The target was a methyltransferase type 11 domain-containing protein from Bacteroidota. Its binding site combined a helical surface, including I24, F25, A28, L32 and F51, with strands bearing L110, V112 and M159 to V163, bordered by loops carrying K22, Y56, K57 and L147. Every structure and binding outcome described here was computed rather than measured.

Target sequence: MLEPAGWVNSAPQAWADLGCGKGIFTVALASLLPTGSTISAIDRDADNLHFVPAKYKGTNIQTVHADFTTDLSLSPFDGILMANSLHYVRDRNVFGELLCSLLKKNGRLLIVEYDTDSANRWVPFPVSFVTLEKWASSLGFRNVTRLKERVSTYQRSKMYSAVMVFNK

Starting binder sequence: MSDDDDDDDDAERLLRHLLRVAEIADEVARKHDDDSEEAQYDYRRRVMQALREEGLLDDDEDYDPRR

The 67-residue minibinder laid its first helix across the target's strands and around F25, while its second helix and the following loop met target I24, F51 and Y56. Each mutant was made from and compared with the best design so far, termed the reference.

The first mutant combined L19I, at a first-helix leucine touching target L147, M159 and Y160, with Y43S, at a second-helix tyrosine resting on target I24. According to the structural model, the pair decreased binding. I19 kept the same partners, but S43 had no stable contact, so uncovering target I24 may have been the cost.

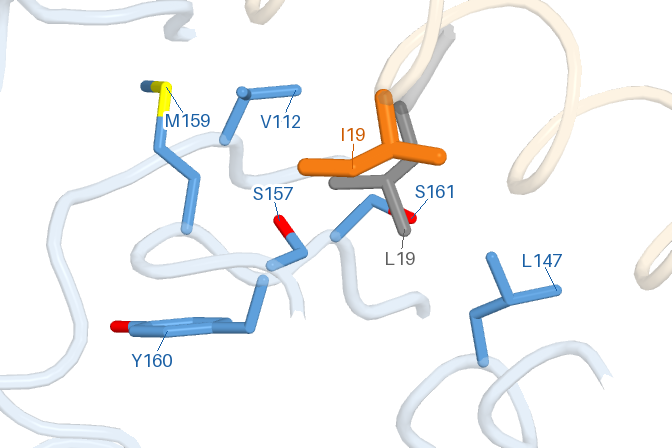
L19I beside target L147, M159 and Y160, with the old side chain gray, the new one orange and target residues blue, as in all close-ups. Each close-up shows one of several predicted models, with close polar atoms joined by dashes; only those that persist from model to model count as bonds in the text.

L18I altered a first-helix residue that grazed target F25, A28, L81, L110 and V112, and L56Y a loop residue that brushed target S31. Together they likely disfavored complex formation. I18 settled against target F25, A28 and V112 while the tyrosine remained marginal, so the contacts did not explain the decline.

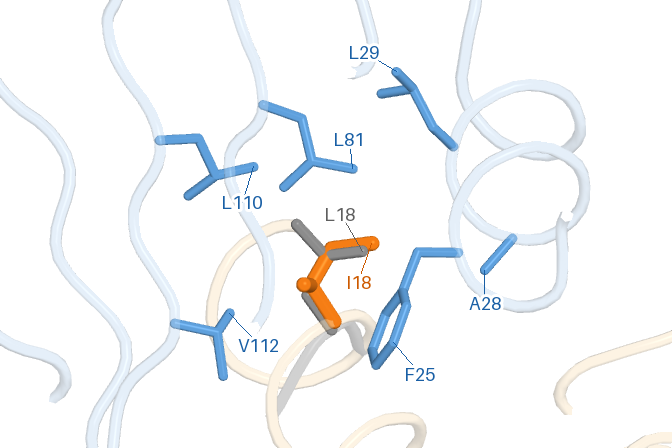
L18I among target F25, A28, L81, L110 and V112.

A11E and L15I lay in the first helix, where A11 had no lasting contact and L15 touched target L147 and S161 to V163. The predicted verdict on binding was an improvement, and both mutations entered the reference. E11 formed a salt bridge with target R108 and touched V163. I15 kept the backbone hydrogen bond to target S161 and also reached T145 and R146. Either charge pairing or broader packing could have been responsible.

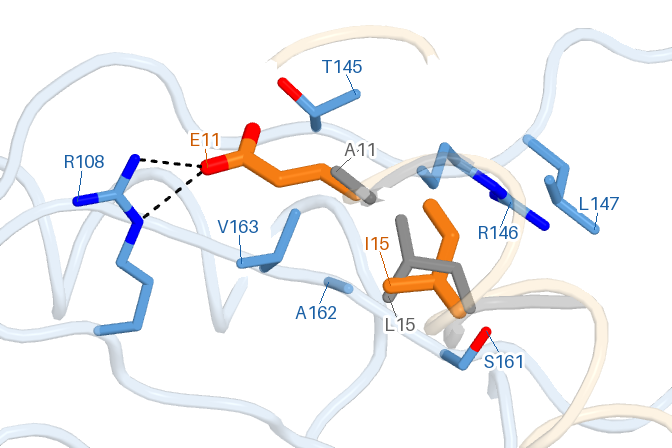
L15I and A11E near target R108, T145, L147 and V163.

R16I replaced a first-helix arginine lying against target L147. In this mutant, the binder's modelled hold on the target was weaker. Isoleucine still touched that leucine, leaving no clear explanation in the contacts.

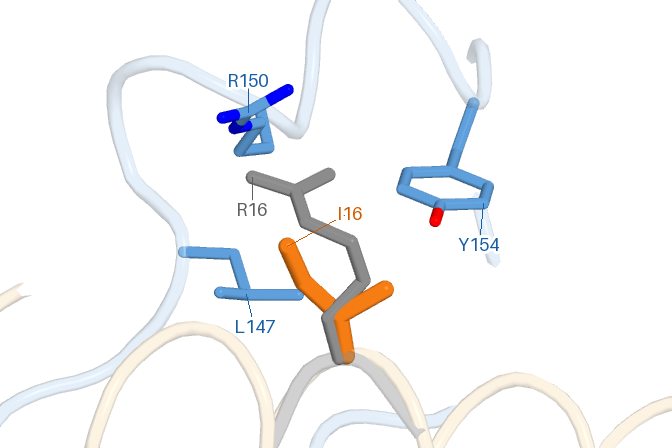
R16I near target L147, R150 and Y154.

A22M enlarged a first-helix alanine set against target F25 and M159, while D58I removed a loop aspartate that formed a salt bridge with target K57. The pair amounted to a large predicted downgrade. No reliable complex emerged, perhaps because methionine crowded a tight space, although the loss of charge may also have mattered.

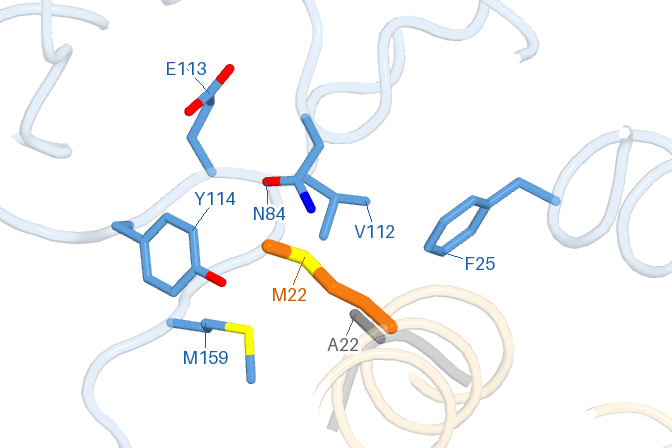
A22M near target F25, V112, Y114 and M159.

M48E changed a second-helix methionine covering target I24 and V27. The model indicated that it decreased binding. Glutamate found no stable partner, and binder L57 lost target V27. A carboxylate was probably ill suited to this hydrophobic patch.

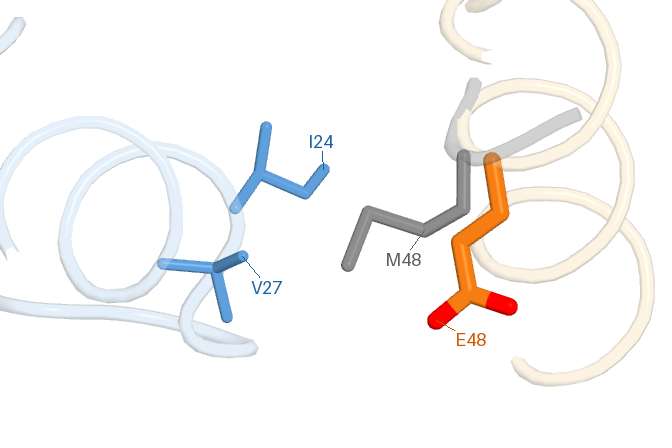
M48E beside target I24 and V27.

H17M replaced a first-helix histidine touching target L32, and D58Y the loop aspartate paired with target K57. These mutations likely made complex formation less favorable. M17 added target A28, whereas Y58 kept its backbone hydrogen bond to target Y56 but could not form the salt bridge. The extra packing may not have offset that loss.

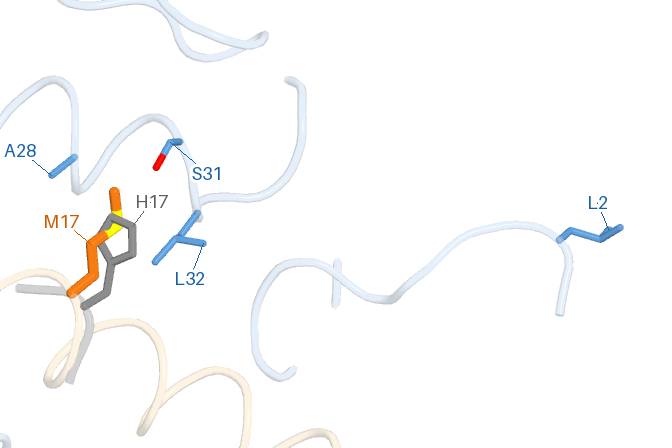
H17M near target A28, S31 and L32.

I15F and H17W put aromatic rings in the first helix, where I15 had fitted against target T145 to L147 and S161 to V163, and H17 against target L32. Predicted binding worsened sharply. The binder could not be placed with confidence, suggesting that one or both rings were too bulky.

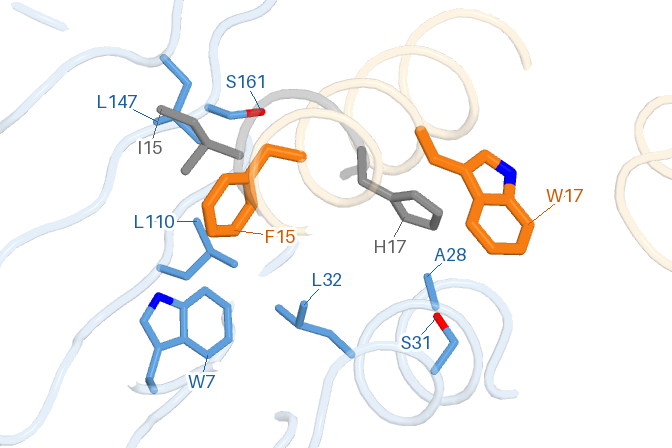
I15F and H17W near target W7, L32, L147 and S161.

R44V removed a second-helix arginine that lay against target K22 and F51 and hydrogen-bonded to their backbones. The binder's computed hold was stronger, and this mutant became the reference. Valine touched both residues without those bonds. A nonpolar group may have suited the phenylalanine ring and the lysine's hydrocarbon stem better than a second positive charge.

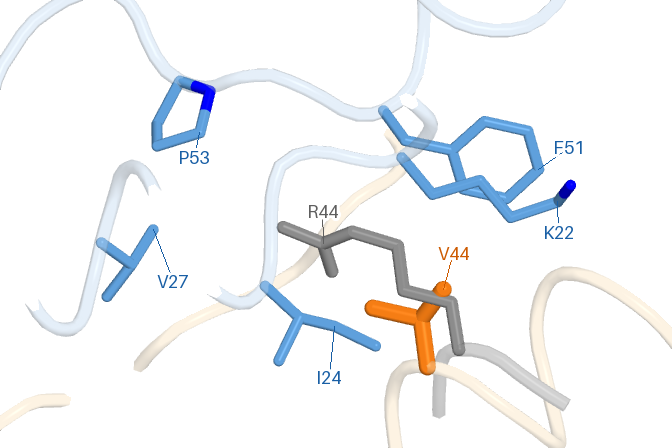
R44V near target K22, I24 and F51.

H17L changed the histidine on target L32, and E61H a loop glutamate then touching target Y56. The prediction was a major downgrade to binding. The binder shifted, L17 only skimmed target A28, H61 had no lasting contact, and I15 lost target T145, R146 and A162. Either mutation might have unseated the first helix.

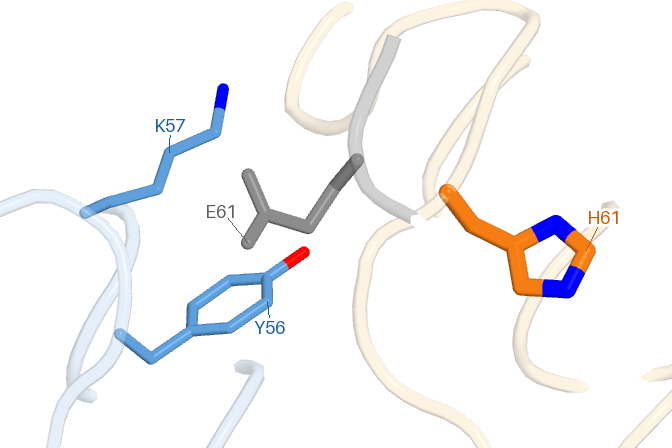
E61H near target Y56 and K57.

E11K reversed the charge paired with target R108, while R30Y removed a first-helix arginine lying close to the like-charged target K158. In the structural model, binding was essentially unaffected, and the reference was retained. K11 kept target V163 without the salt bridge, and Y30 made no stable contact. Either the bridge mattered little or relief of repulsion balanced its loss.

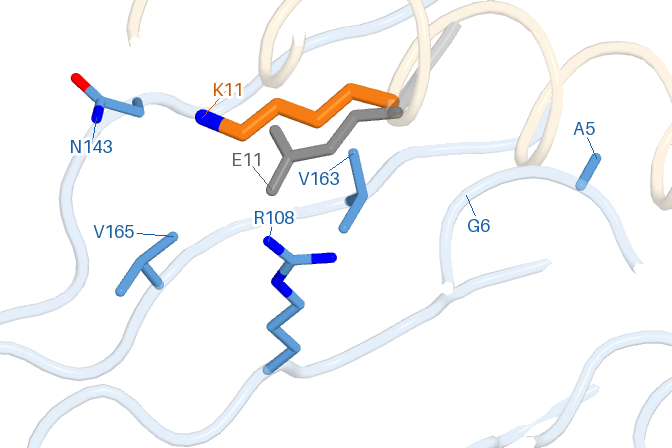
E11K near target R108, V163 and V165.

V44W and L51M lay in the second helix, where V44 touched target K22 and F51 and L51 grazed target I24. The pair likely favored complex formation and was carried forward. W44 kept both partners, M51 packed against target I24 as M48 lost it, and binder Y63 gained target F51. The broad indole plausibly covered more surface, but its effect was not isolated.

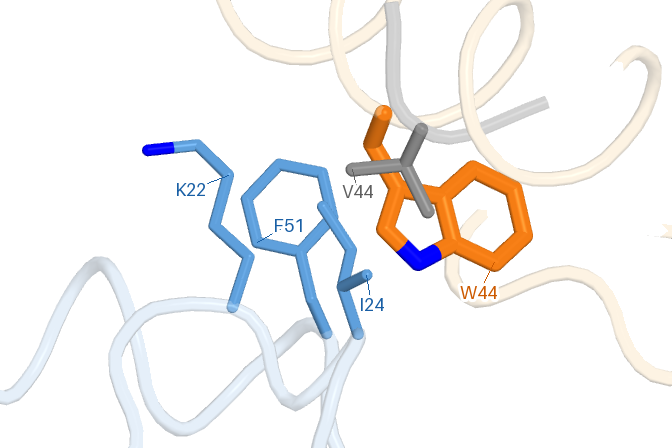
V44W beside target K22, I24 and F51.

A22T altered the alanine against target F25 and M159, and E23D shortened its neighbor, which formed a salt bridge with target R150 and a hydrogen bond with S157. The computed verdict was far worse binding. T22 added target V112, but D23 lost its partners, binder L19 lost target M159, and binder D26 lost its bonds to target Y114 and K158. The branched threonine may have pushed this part of the helix outward.

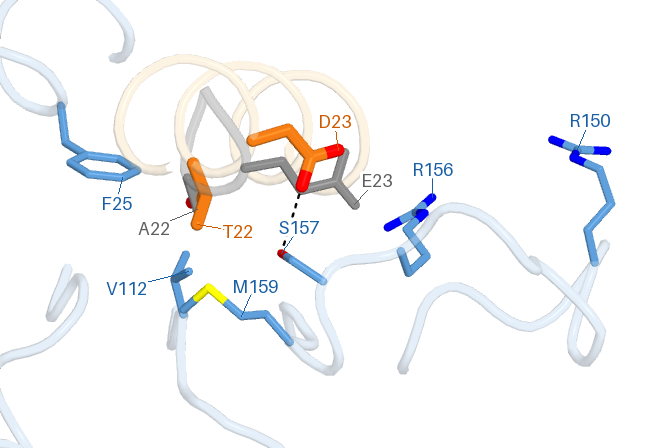
A22T and E23D near target F25, V112, R150 and M159.

E61F and Y63W changed the loop after the second helix, where E61 now lacked a stable contact and Y63 touched target F51 and P53. The binder's hold was predicted to be stronger, and both mutations joined the reference. F61 lay against target V27 and Y56, while W63 added target V52 and kept the hydrogen bond to the F51 backbone. The rings probably covered this nonpolar surface more fully.

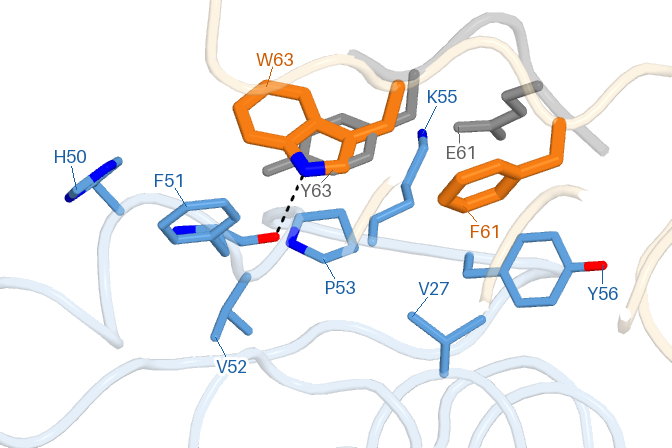
Y63W and E61F near target V27, F51, V52, P53 and Y56.

E11D shortened the glutamate touching target W7, R108 and V163, and R16H replaced the arginine on target L147. The pair was computed to be neutral for binding and was not adopted. D11 kept the salt bridge and hydrogen-bonded to target W7, and H16 still met target L147, so the substitutes apparently filled similar roles.

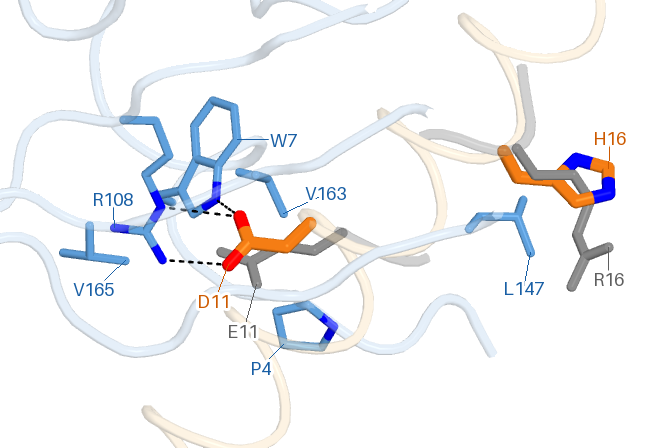
E11D and R16H near target W7, R108, L147 and V163.

Y41R replaced a second-helix tyrosine on target F51, and D58E lengthened the aspartate paired with target K57. According to the model, they reduced binding. Both kept their partners, so the contacts gave no clear cause, though arginine may have been a poorer match for the target's ring.

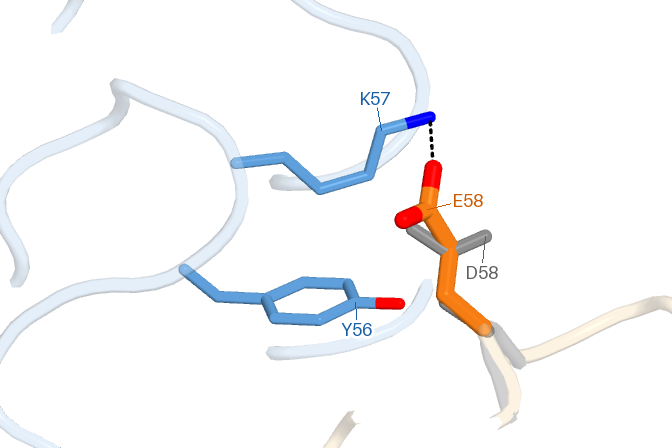
D58E beside target Y56 and K57.

L18Y enlarged the leucine now resting on target L110, and W44D replaced the tryptophan on target K22 and F51. Together they likely disfavored complex formation severely. No dependable binding arrangement was found. Crowding beneath the first helix or a charge against target F51 could each have accounted for this.

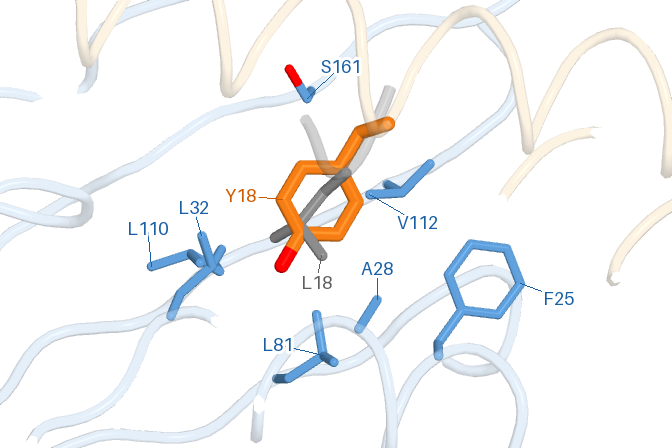
L18Y among target F25, A28, L81, L110 and V112.

E23R reversed the charge of the glutamate bonded to target R150 and S157. Predicted binding held steady, and the reference stood. Arginine formed a salt bridge with target E149 instead, suggesting that this edge of the site could accommodate either charge.

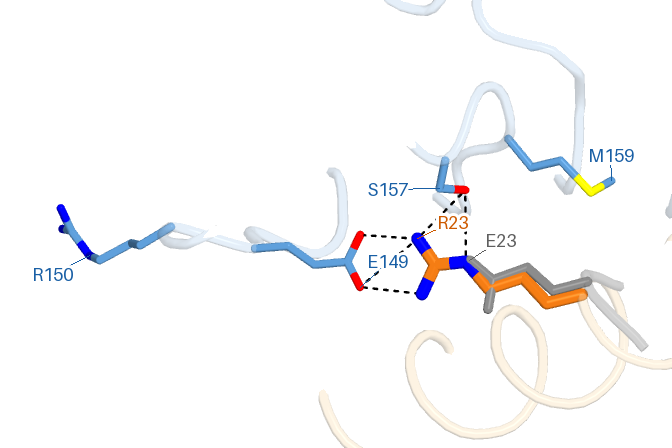
E23R near target E149, R150 and S157.

R16T changed the arginine on target L147, and E23L the glutamate bonded to target R150 and S157. The modelled hold was about the same, and neither was kept. T16 retained target L147, and L23 lay against target E149 and M159. The salt bridge at binder position 23 thus appeared dispensable.

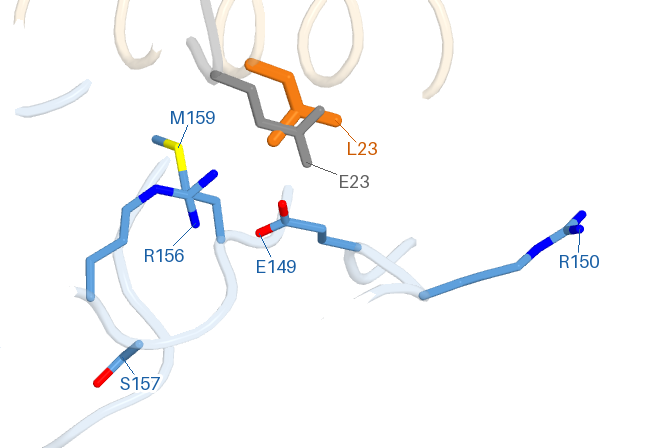
E23L near target E149, R150 and M159.

The best design overall carried A11E, L15I, R44W, L51M, E61F and Y63W. It was predicted to bind far better than the starting binder, with a confidently modelled interface.

Final binder sequence: MSDDDDDDDDEERLIRHLLRVAEIADEVARKHDDDSEEAQYDYWRRVMQAMREEGLLDDDFDWDPRR

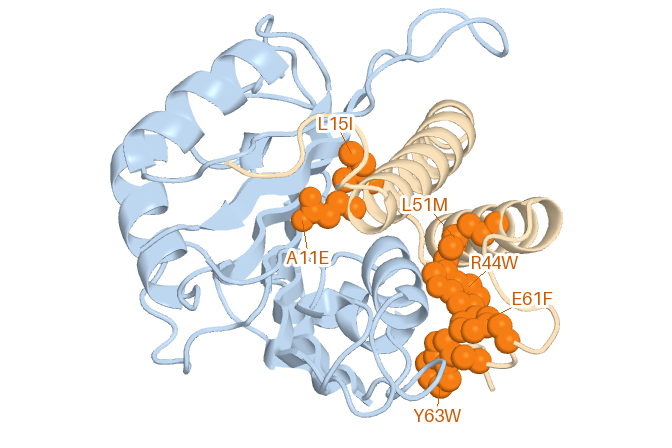
The final complex, with the target pale blue, the binder pale orange and side chains differing from the start as orange spheres.

Taken together, the predictions favored a snug, mostly aliphatic first helix, with binder L14, I15, L18, L19, V21 and A22 covering the target's strands, F25 and L32. Enlarging binder position 15, 18 or 22 to an aromatic or longer residue, or placing threonine at 22, accompanied large predicted losses, although always alongside another mutation. Histidine at 17 and aspartate at 58, the latter facing target K57, were best retained on similarly paired evidence. Binder positions 11 and 23 tolerated either charge, and position 16 accepted polar substitutes in paired mutants but not isoleucine alone.

Around target I24, V27, F51 and Y56, the predictions favored nonpolar coverage: valine or tryptophan at binder position 44, methionine at 48, and aromatic rings at 41, 43, 61 and 63. Charged or small polar replacements on this face were to be avoided, as M48E showed most directly.